# A nanobody against a halobacterial penicillinase repressor

The starting design is a nanobody that uses all three CDRs to sit against a patch of helices and loops on a penicillinase repressor from Halobacteria. Every structure here is computed, and every binding outcome is inferred from those models rather than measured.

Target sequence: MTMRDQIWNAALEQLVAKGKFKAAEVMDELDLSERQRQTVRRTLRQLEEQGWLSRESKQSGIWRLGKKGRMLLNVSEDTIDESRE

Starting design: QVQLVESGGGLVQAGGSLRLSCAASRRLSLIAYTAWFRQAPGKEREFVAKILGSGYGPTYGDSVKGRFTISRDNAEYLVYLQMDSLKPEDTAVYYCAATRSIFAGGRPGDYDYWGQGTQVTVSS

A model of the two together, with the target as the first chain:
Amino acid sequence: MTMRDQIWNAALEQLVAKGKFKAAEVMDELDLSERQRQTVRRTLRQLEEQGWLSRESKQSGIWRLGKKGRMLLNVSEDTIDESRE
Amino acid sequence: QVQLVESGGGLVQAGGSLRLSCAASRRLSLIAYTAWFRQAPGKEREFVAKILGSGYGPTYGDSVKGRFTISRDNAEYLVYLQMDSLKPEDTAVYYCAATRSIFAGGRPGDYDYWGQGTQVTVSS
């Protein structure tokens, strides 16, 4: 399983649980070090460019499921709403 | 834990049809792909078909293309495999599998959730 795949899977676990995530949470789940932060951020940006993830702005640290993810994945109301705190 | 459960397997004559169903023991969200695999005795698991969690983009293995149809119920928790023009070579245990990975292809290792399988036997 590639680093890209691992980052996506960890992000999805956070999205299922909370509907949102920060890059640090993905890094913590994967037990990644600070030297890998740039790779994680680049991967998340690539997924955003492809429409799988979204942010309010390019400077936001909070990631959510993007439009393509909502259209093509099996999305339930419980998944998106359960993460609100 | 989530379990997938296949049903609809059985014995059928060559040229016949069967419909397999796949259900989850509890609701799975954010599934990217649900797939069917099959395994004949002494062989590795072979990709049969996959479909996106939304019901779009069905894809088939070369050996079943044109004869099998994967589809999804509008209620989104049932996936079907319609098998037409069955051949003795289609005899196998058929497995339902699912993953949240958008990178999943036709490899069994791409899938996280599996059923226990249902036997399909096609007699000549």
């Amino acid at each position: 399983m590639t680093m890209r795949d691992q980052i996506w899977n960890a992000a999805l676990e956070q999205l299922v649980a909370k509907g949102k995530f920060k890059a640090a949470e993905v890094m913590d789940e994967l037990d990644l070090s600070e030297r890998q932060r740039q790779t994680v951020r680049r991967t998340l940006r690539q997924l955003e460019e492809q429409g799988w993830l979204s942010r309010e702005s390019k400077q936001s640290g909070i990631w959510r499921l993007g439009k393509k993810g909502r259209m093509l994945l099996n999305v339930s109301e419980d998944t998106i709403d359960e993460s609100r705190e | 834990q989530v379990q997938l459960v296949e049903s609809g397997g059985g014995l059928v004559q060559a040229g016949g049809s069967l419909r397999l169903s796949c259900a989850a023991s509890r609701r799975l969200s954010l599934i990217a792909y649900t797939a069917w695999f099959r395994q004949a005795p002494g062989k590795e698991r072979e990709f049969v078909a996959k479909i996106l969690g939304s019901g779009y983009g069905p894809t088939y293995g070369d050996s079943v293309k044109g004869r099998f149809t994967i589809s999804r119920d509008n209620a989104e928790y049932l996936v079907y495999l319609q098998m037409d023009s069955l051949k003795p070579e289609d005899t196998a245990v058929y497995y339902c599998a699912a993953t949240r990975s958008i990178f999943a292809g036709g490899r069994p290792g791409d899938y996280d959730y599996w059923g226990q399988g249902t036997q399909v036997t096609v007699s000549s």

Numbering runs sequentially along each chain, without an antibody scheme. In CDR1, binder Leu30 rests against target Leu12, Leu15, Val16, Val75 and Thr79, and the backbones of binder Leu28, Leu30 and Ile31 hydrogen-bond to target Asn74. Binder Arg27 forms a salt bridge with target Asp78, and binder Ser29 bonds to target Thr79.

From CDR2, Ser54 holds target Leu72, while framework Arg72 reaches target Asn74. In CDR3, Arg100, Ile102 and Phe103 gather around target Trp8.

## CDR1, CDR2 and the stretch around target Asn74

Round 1 makes S54R in CDR2, and predicted binding is reduced. The serine lies against target Leu72 and hydrogen-bonds to its backbone through both main chain and hydroxyl. With arginine the complex cannot be modelled reliably. A long, charged side chain probably cannot replace such a short-range bond, and the starting design remains the running best.

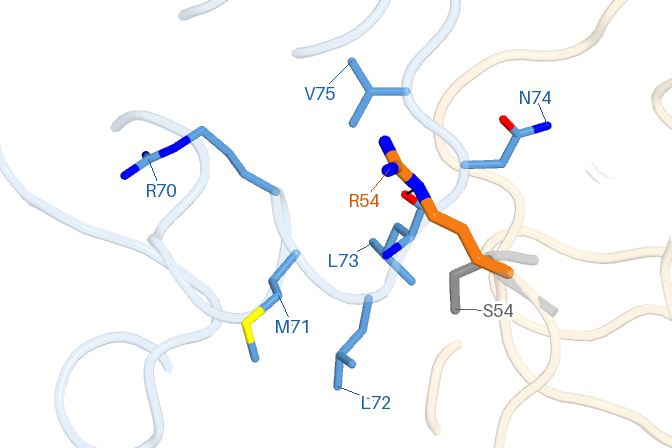
S54R beside target Met71, Leu72 and Leu73, with the old side chain gray, the new one orange and target residues blue. Each close-up shows one of several predicted models, with close polar atoms joined by dashes; the text goes by what most predictions agree on, which may be fewer bonds.

Next door, G53A also reduces predicted binding in round 2. Binder Gly53 only grazes target Leu72, Leu73 and Asn74, yet the alanine variant finds no dependable placement. There may be no room for even a methyl group, or the loop may need a backbone conformation that favors glycine.

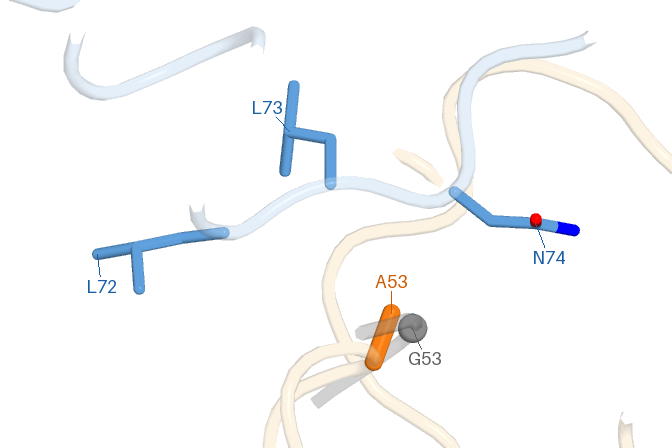
G53A with target Leu72, Leu73 and Asn74.

Round 3 tries A32L in CDR1, with reduced predicted binding. The alanine lies at the fringe of target Leu73. Leucine could in principle extend that hydrophobic contact, but its docking is uncertain, which suggests the space is too small.

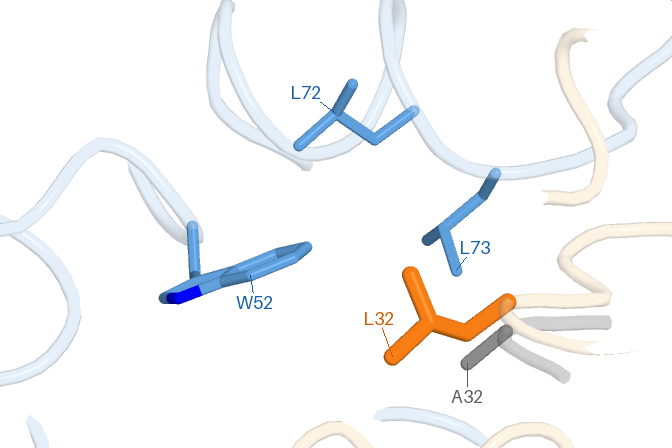
A32L near target Trp52, Leu72 and Leu73.

Round 4 combines R27K and L30Q in CDR1, and predicted binding is sharply reduced. No convincing complex remains. Lysine keeps the charge that paired with target Asp78, whereas glutamine brings a polar amide to the hydrophobic patch of target Leu12, Leu15 and Val16. Chemistry makes L30Q the likelier cause, but the round does not separate the two mutations.

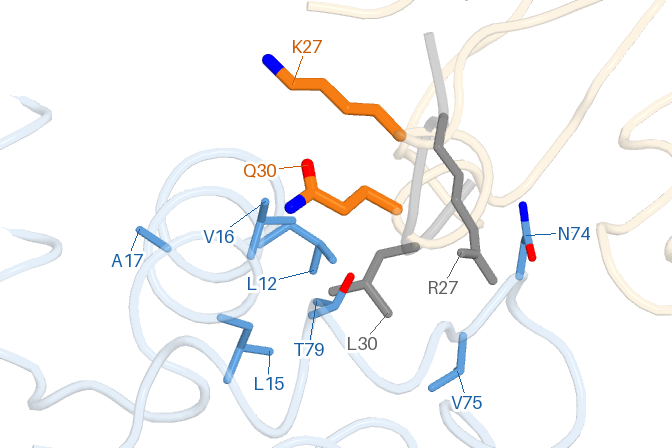
L30Q and R27K laid onto the earlier design's pose, with target Leu12, Leu15, Val16, Val75 and Thr79.

Pairing A32V with G53S in round 5 reduces predicted binding. Both original residues are small and skim the target around Leu73. Both replacements are larger, and the variant has no well-defined pose. Crowding is plausible at either position.

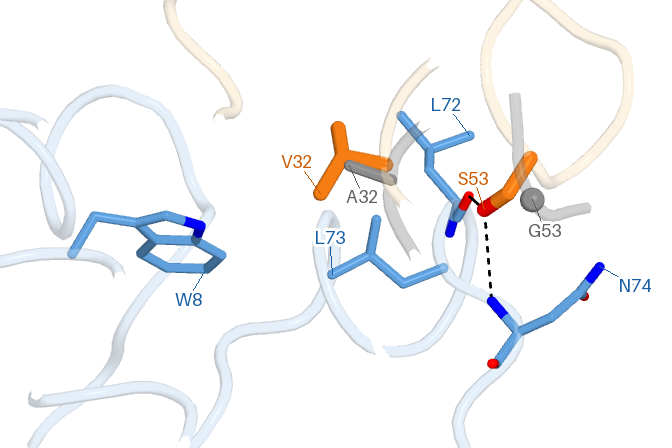
G53S and A32V with target Trp8, Leu72, Leu73 and Asn74.

## Around target Trp8 and Leu73

Round 6 moves to CDR3 with I102M, and predicted binding is greatly reduced. Binder Ile102 nestles against the rings of target Trp8 and Trp52, while the methionine variant cannot be placed with confidence. Methionine is hydrophobic too, so the site seems to depend on the compact, branched shape of isoleucine.

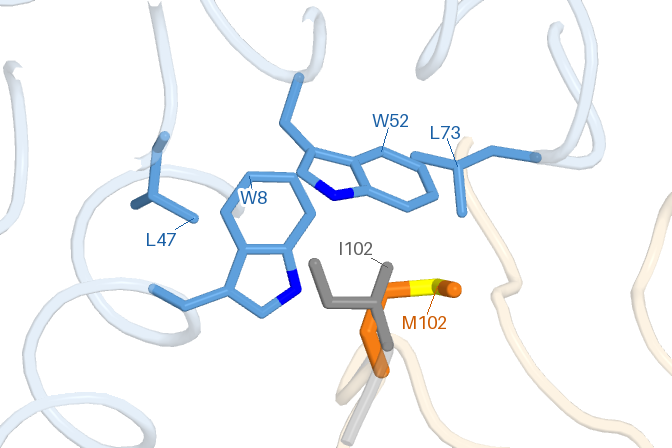
I102M among target Trp8, Leu47, Trp52 and Leu73.

With G53T in round 7, predicted binding is reduced. Threonine adds a branched side chain where the CDR2 glycine just brushes the target from Leu72 to Asn74, and no reliable complex emerges. This fits the same limit on space or backbone geometry that alanine suggests.

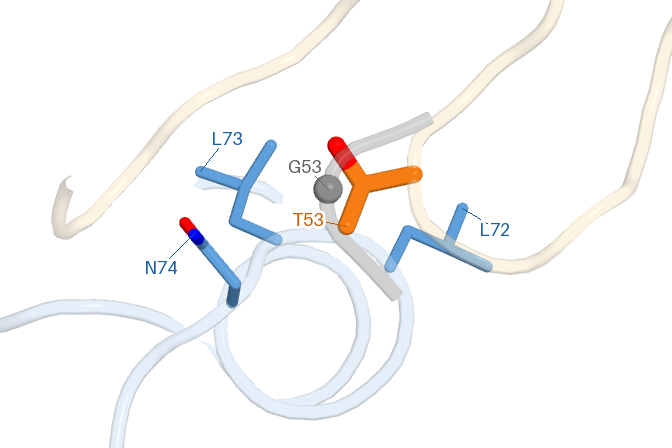
G53T alongside target Leu72, Leu73 and Asn74.

## The rim at target Ser76 and the central loops

Round 8 introduces S29N in CDR1 and Y113W in CDR3, and predicted binding is improved. Binder Asn29 keeps the serine's hydrogen bond to target Thr79 and adds bonds to the side chain and backbone of target Ser76. An amide reaches farther than a hydroxyl and has separate donor and acceptor groups, which suits this polar rim. Neither tyrosine nor tryptophan at binder position 113 touches the target consistently. The contacts point to Asn29, but neither mutation is tested alone, and both pass into the new running best.

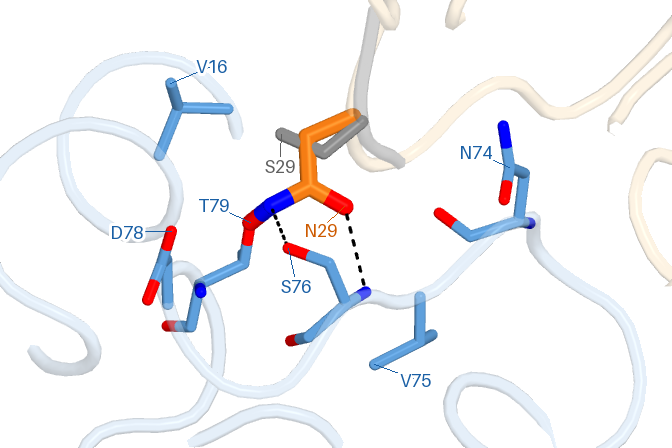
S29N with target Asn74, Ser76, Asp78 and Thr79.

In round 9, A32S in CDR1 and F103L in CDR3 together leave predicted binding much reduced. In the running best, binder Ala32 now sits against target Leu73, and binder Phe103 covers target Arg4, Asp5 and Trp8. The variant has no trustworthy pose. A hydroxyl beside a leucine, the loss of a broad aromatic face, or both could be responsible.

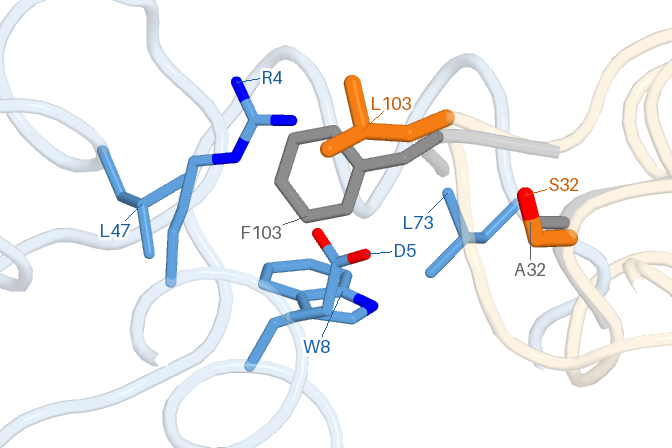
F103L and A32S laid onto the earlier design's pose, with target Arg4, Asp5, Trp8 and Leu73.

Round 10 tests G53E, which strongly reduces predicted binding. The glycine's glancing contact with the target gives way to an unresolved interface. Glutamate probably adds to the problem of fit by pushing a charge toward target Leu72 and Leu73.

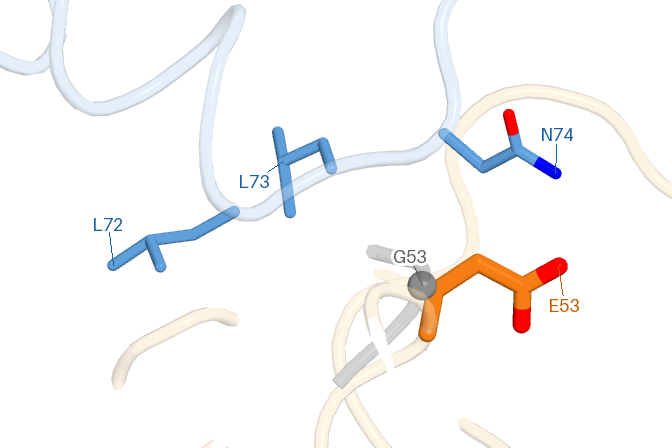
G53E next to target Leu72, Leu73 and Asn74.

For N29L in round 11, predicted binding is reduced. Leucine still leans on target Ser76, but the hydrogen bonds to that residue and to target Thr79 are gone. Binder Leu52 also loses its packing against target Leu72. Since leucine and asparagine are similar in size, polarity appears to be what matters here.

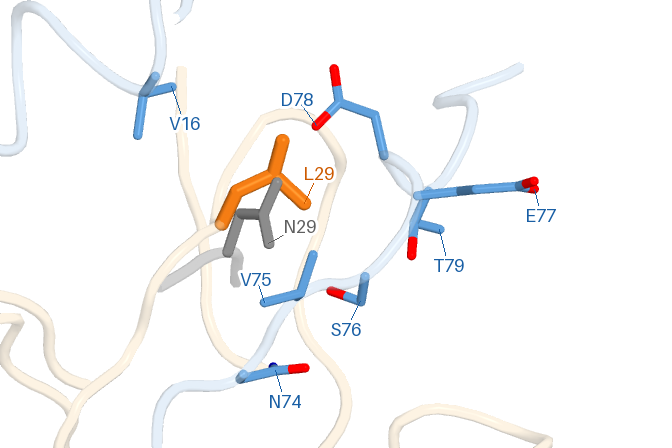
N29L facing target Ser76, Glu77, Asp78 and Thr79.

Round 12 joins I31V in CDR1 to G53D in CDR2, and predicted binding is again greatly reduced. The variant yields no credible docking. Binder Ile31 bonds to target Asn74 through its backbone, which valine could also do. The other results at position 53 cast suspicion on the aspartate, although a cost from valine cannot be excluded.

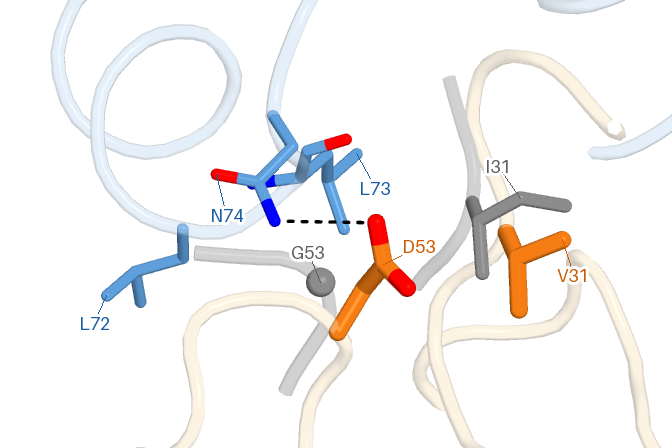
G53D and I31V with target Leu72, Leu73 and Asn74.

## From target Leu72 across the binding face

Round 13 makes Y56L in CDR2, and predicted binding is improved. The tyrosine lightly touches target Met71 and Leu72, and the leucine only skims Leu72, so the local contacts do not explain the gain. Over in CDR1, binder Leu30 and Ile31 gain backbone hydrogen bonds to target Asn74, and Ile31 also packs against it. The smaller residue may let the nanobody settle more closely. Leu56 joins the running best.

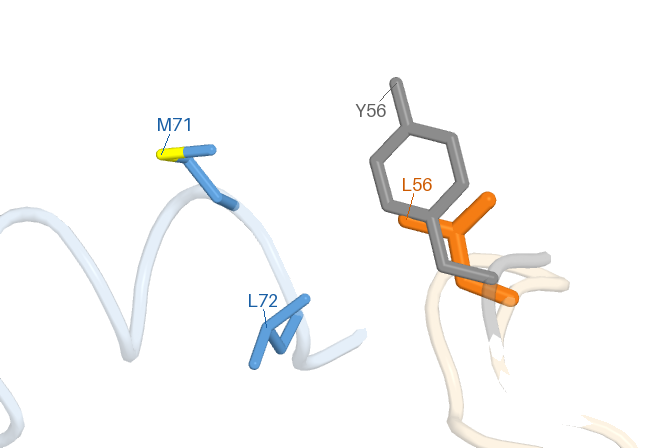
Y56L beside target Met71 and Leu72.

In round 14, I102W sharply reduces predicted binding. Where the CDR3 isoleucine fits against target Trp8 and Trp52, the bulky indole leaves the pose undetermined. Taken with methionine, this suggests a site that selects for shape as well as hydrophobicity.

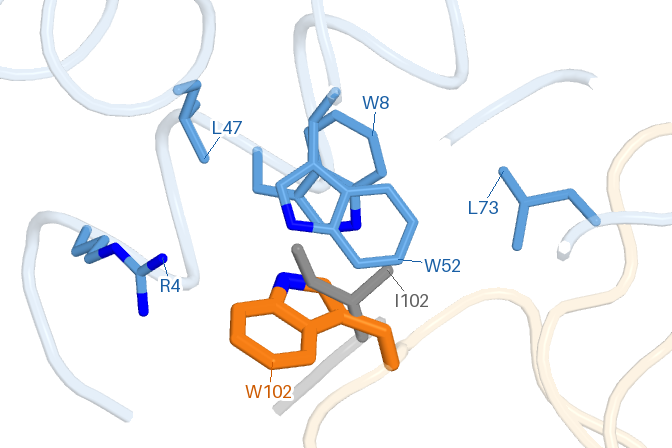
I102W among target Arg4, Trp8, Leu47, Trp52 and Leu73.

Round 15 brings R27V to CDR1, and predicted binding is greatly reduced. By now binder Arg27 has no salt bridge and merely brushes target Ser76, and valine makes similarly faint contact with target Ser76 and Thr79. The losses come farther along the loop: binder Asn29 gives up its bond to the target Ser76 side chain, and binder Ile31 and Ala32 stop packing against target Asn74 and Leu73, respectively. Arginine may help position CDR1, or its charge may suit the acidic target residues nearby.

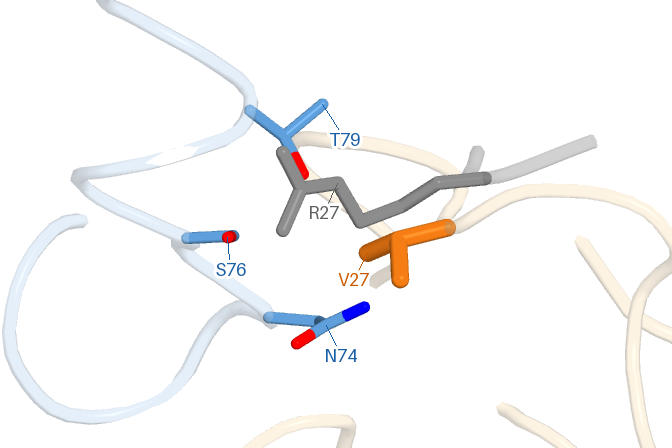
R27V near target Asn74, Ser76 and Thr79.

## Target Trp52 and the first helix

With L52W in CDR2, round 16 improves predicted binding. The leucine packs only against target Leu72, while the larger binder Trp52 spans both Leu72 and the target's own Trp52. Its neighbors engage too: binder Gly53 gains a main-chain hydrogen bond with target Leu72, binder Ser54 bonds to the backbone of target Met71, and binder Leu56 closes onto target Leu72. The indole seems to seat CDR2 more fully on this hydrophobic surface, outweighing a lost bond between binder Asn29 and the backbone of target Ser76. This variant becomes the running best.

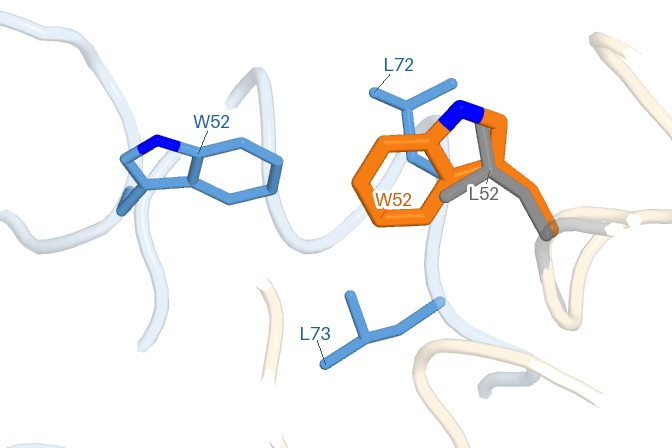
L52W in the binder, with target Trp52, Leu72 and Leu73.

Round 17 puts R100H into CDR3, and predicted binding is strongly reduced. Histidine keeps the backbone bond to target Trp8 and the packing against target Leu12, but lacks arginine's contact with target Val16. Binder Leu30 and Ile31 also lose the contacts with target Asn74 gained in round 13, although binder Arg72 regains its bond there. The long aliphatic stem of Arg100 probably serves as a packing surface along the helix, which histidine is too short to supply.

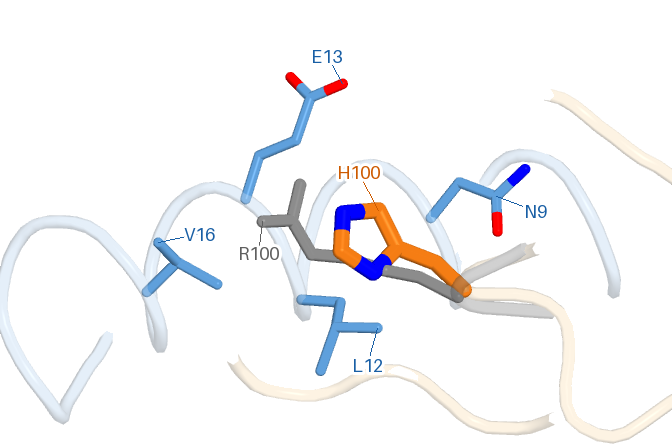
R100H along target Asn9, Leu12, Glu13 and Val16.

## The whole interface

The best design overall comes from round 16 and carries S29N, L52W, Y56L and Y113W. Its predicted binding is greatly improved over the start, and its interface is modelled with confidence.

Final design: QVQLVESGGGLVQAGGSLRLSCAASRRLNLIAYTAWFRQAPGKEREFVAKIWGSGLGPTYGDSVKGRFTISRDNAEYLVYLQMDSLKPEDTAVYYCAATRSIFAGGRPGDYDWWGQGTQVTVSS

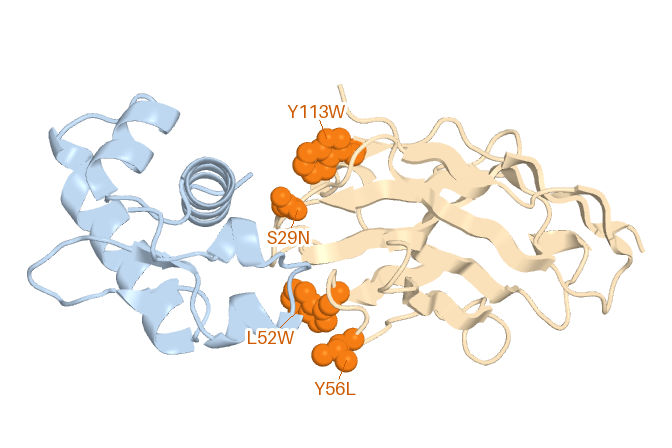
The final complex, with the target pale blue, the binder pale orange and the side chains that differ from the start as orange spheres.

The predictions favor a binder that hydrogen-bonds to the target from Met71 to Asn74, largely through its own backbone, and surrounds those bonds with fitted hydrophobic side chains. In CDR1, that means leucine at 30 against target Leu12, Leu15 and Val16, a hydrogen-bonding residue such as asparagine at 29, a small alanine at 32, and arginine at 27 despite its slight direct contact. In CDR2, they favor tryptophan at 52, glycine at 53, serine at 54 and leucine at 56, all gathered around target Leu72. In CDR3, they favor a long arginine at 100, a branched isoleucine at 102 and, less certainly, an aromatic ring at 103.

They argue against adding a side chain at binder position 53, especially an acidic one, and against bulk at 32 or 54, a nonpolar residue at 29, a longer or larger one at 102, or a shorter one at 27 or 100. Polar residues at 30 and 32 also look unfavorable, though that evidence comes only from paired mutations.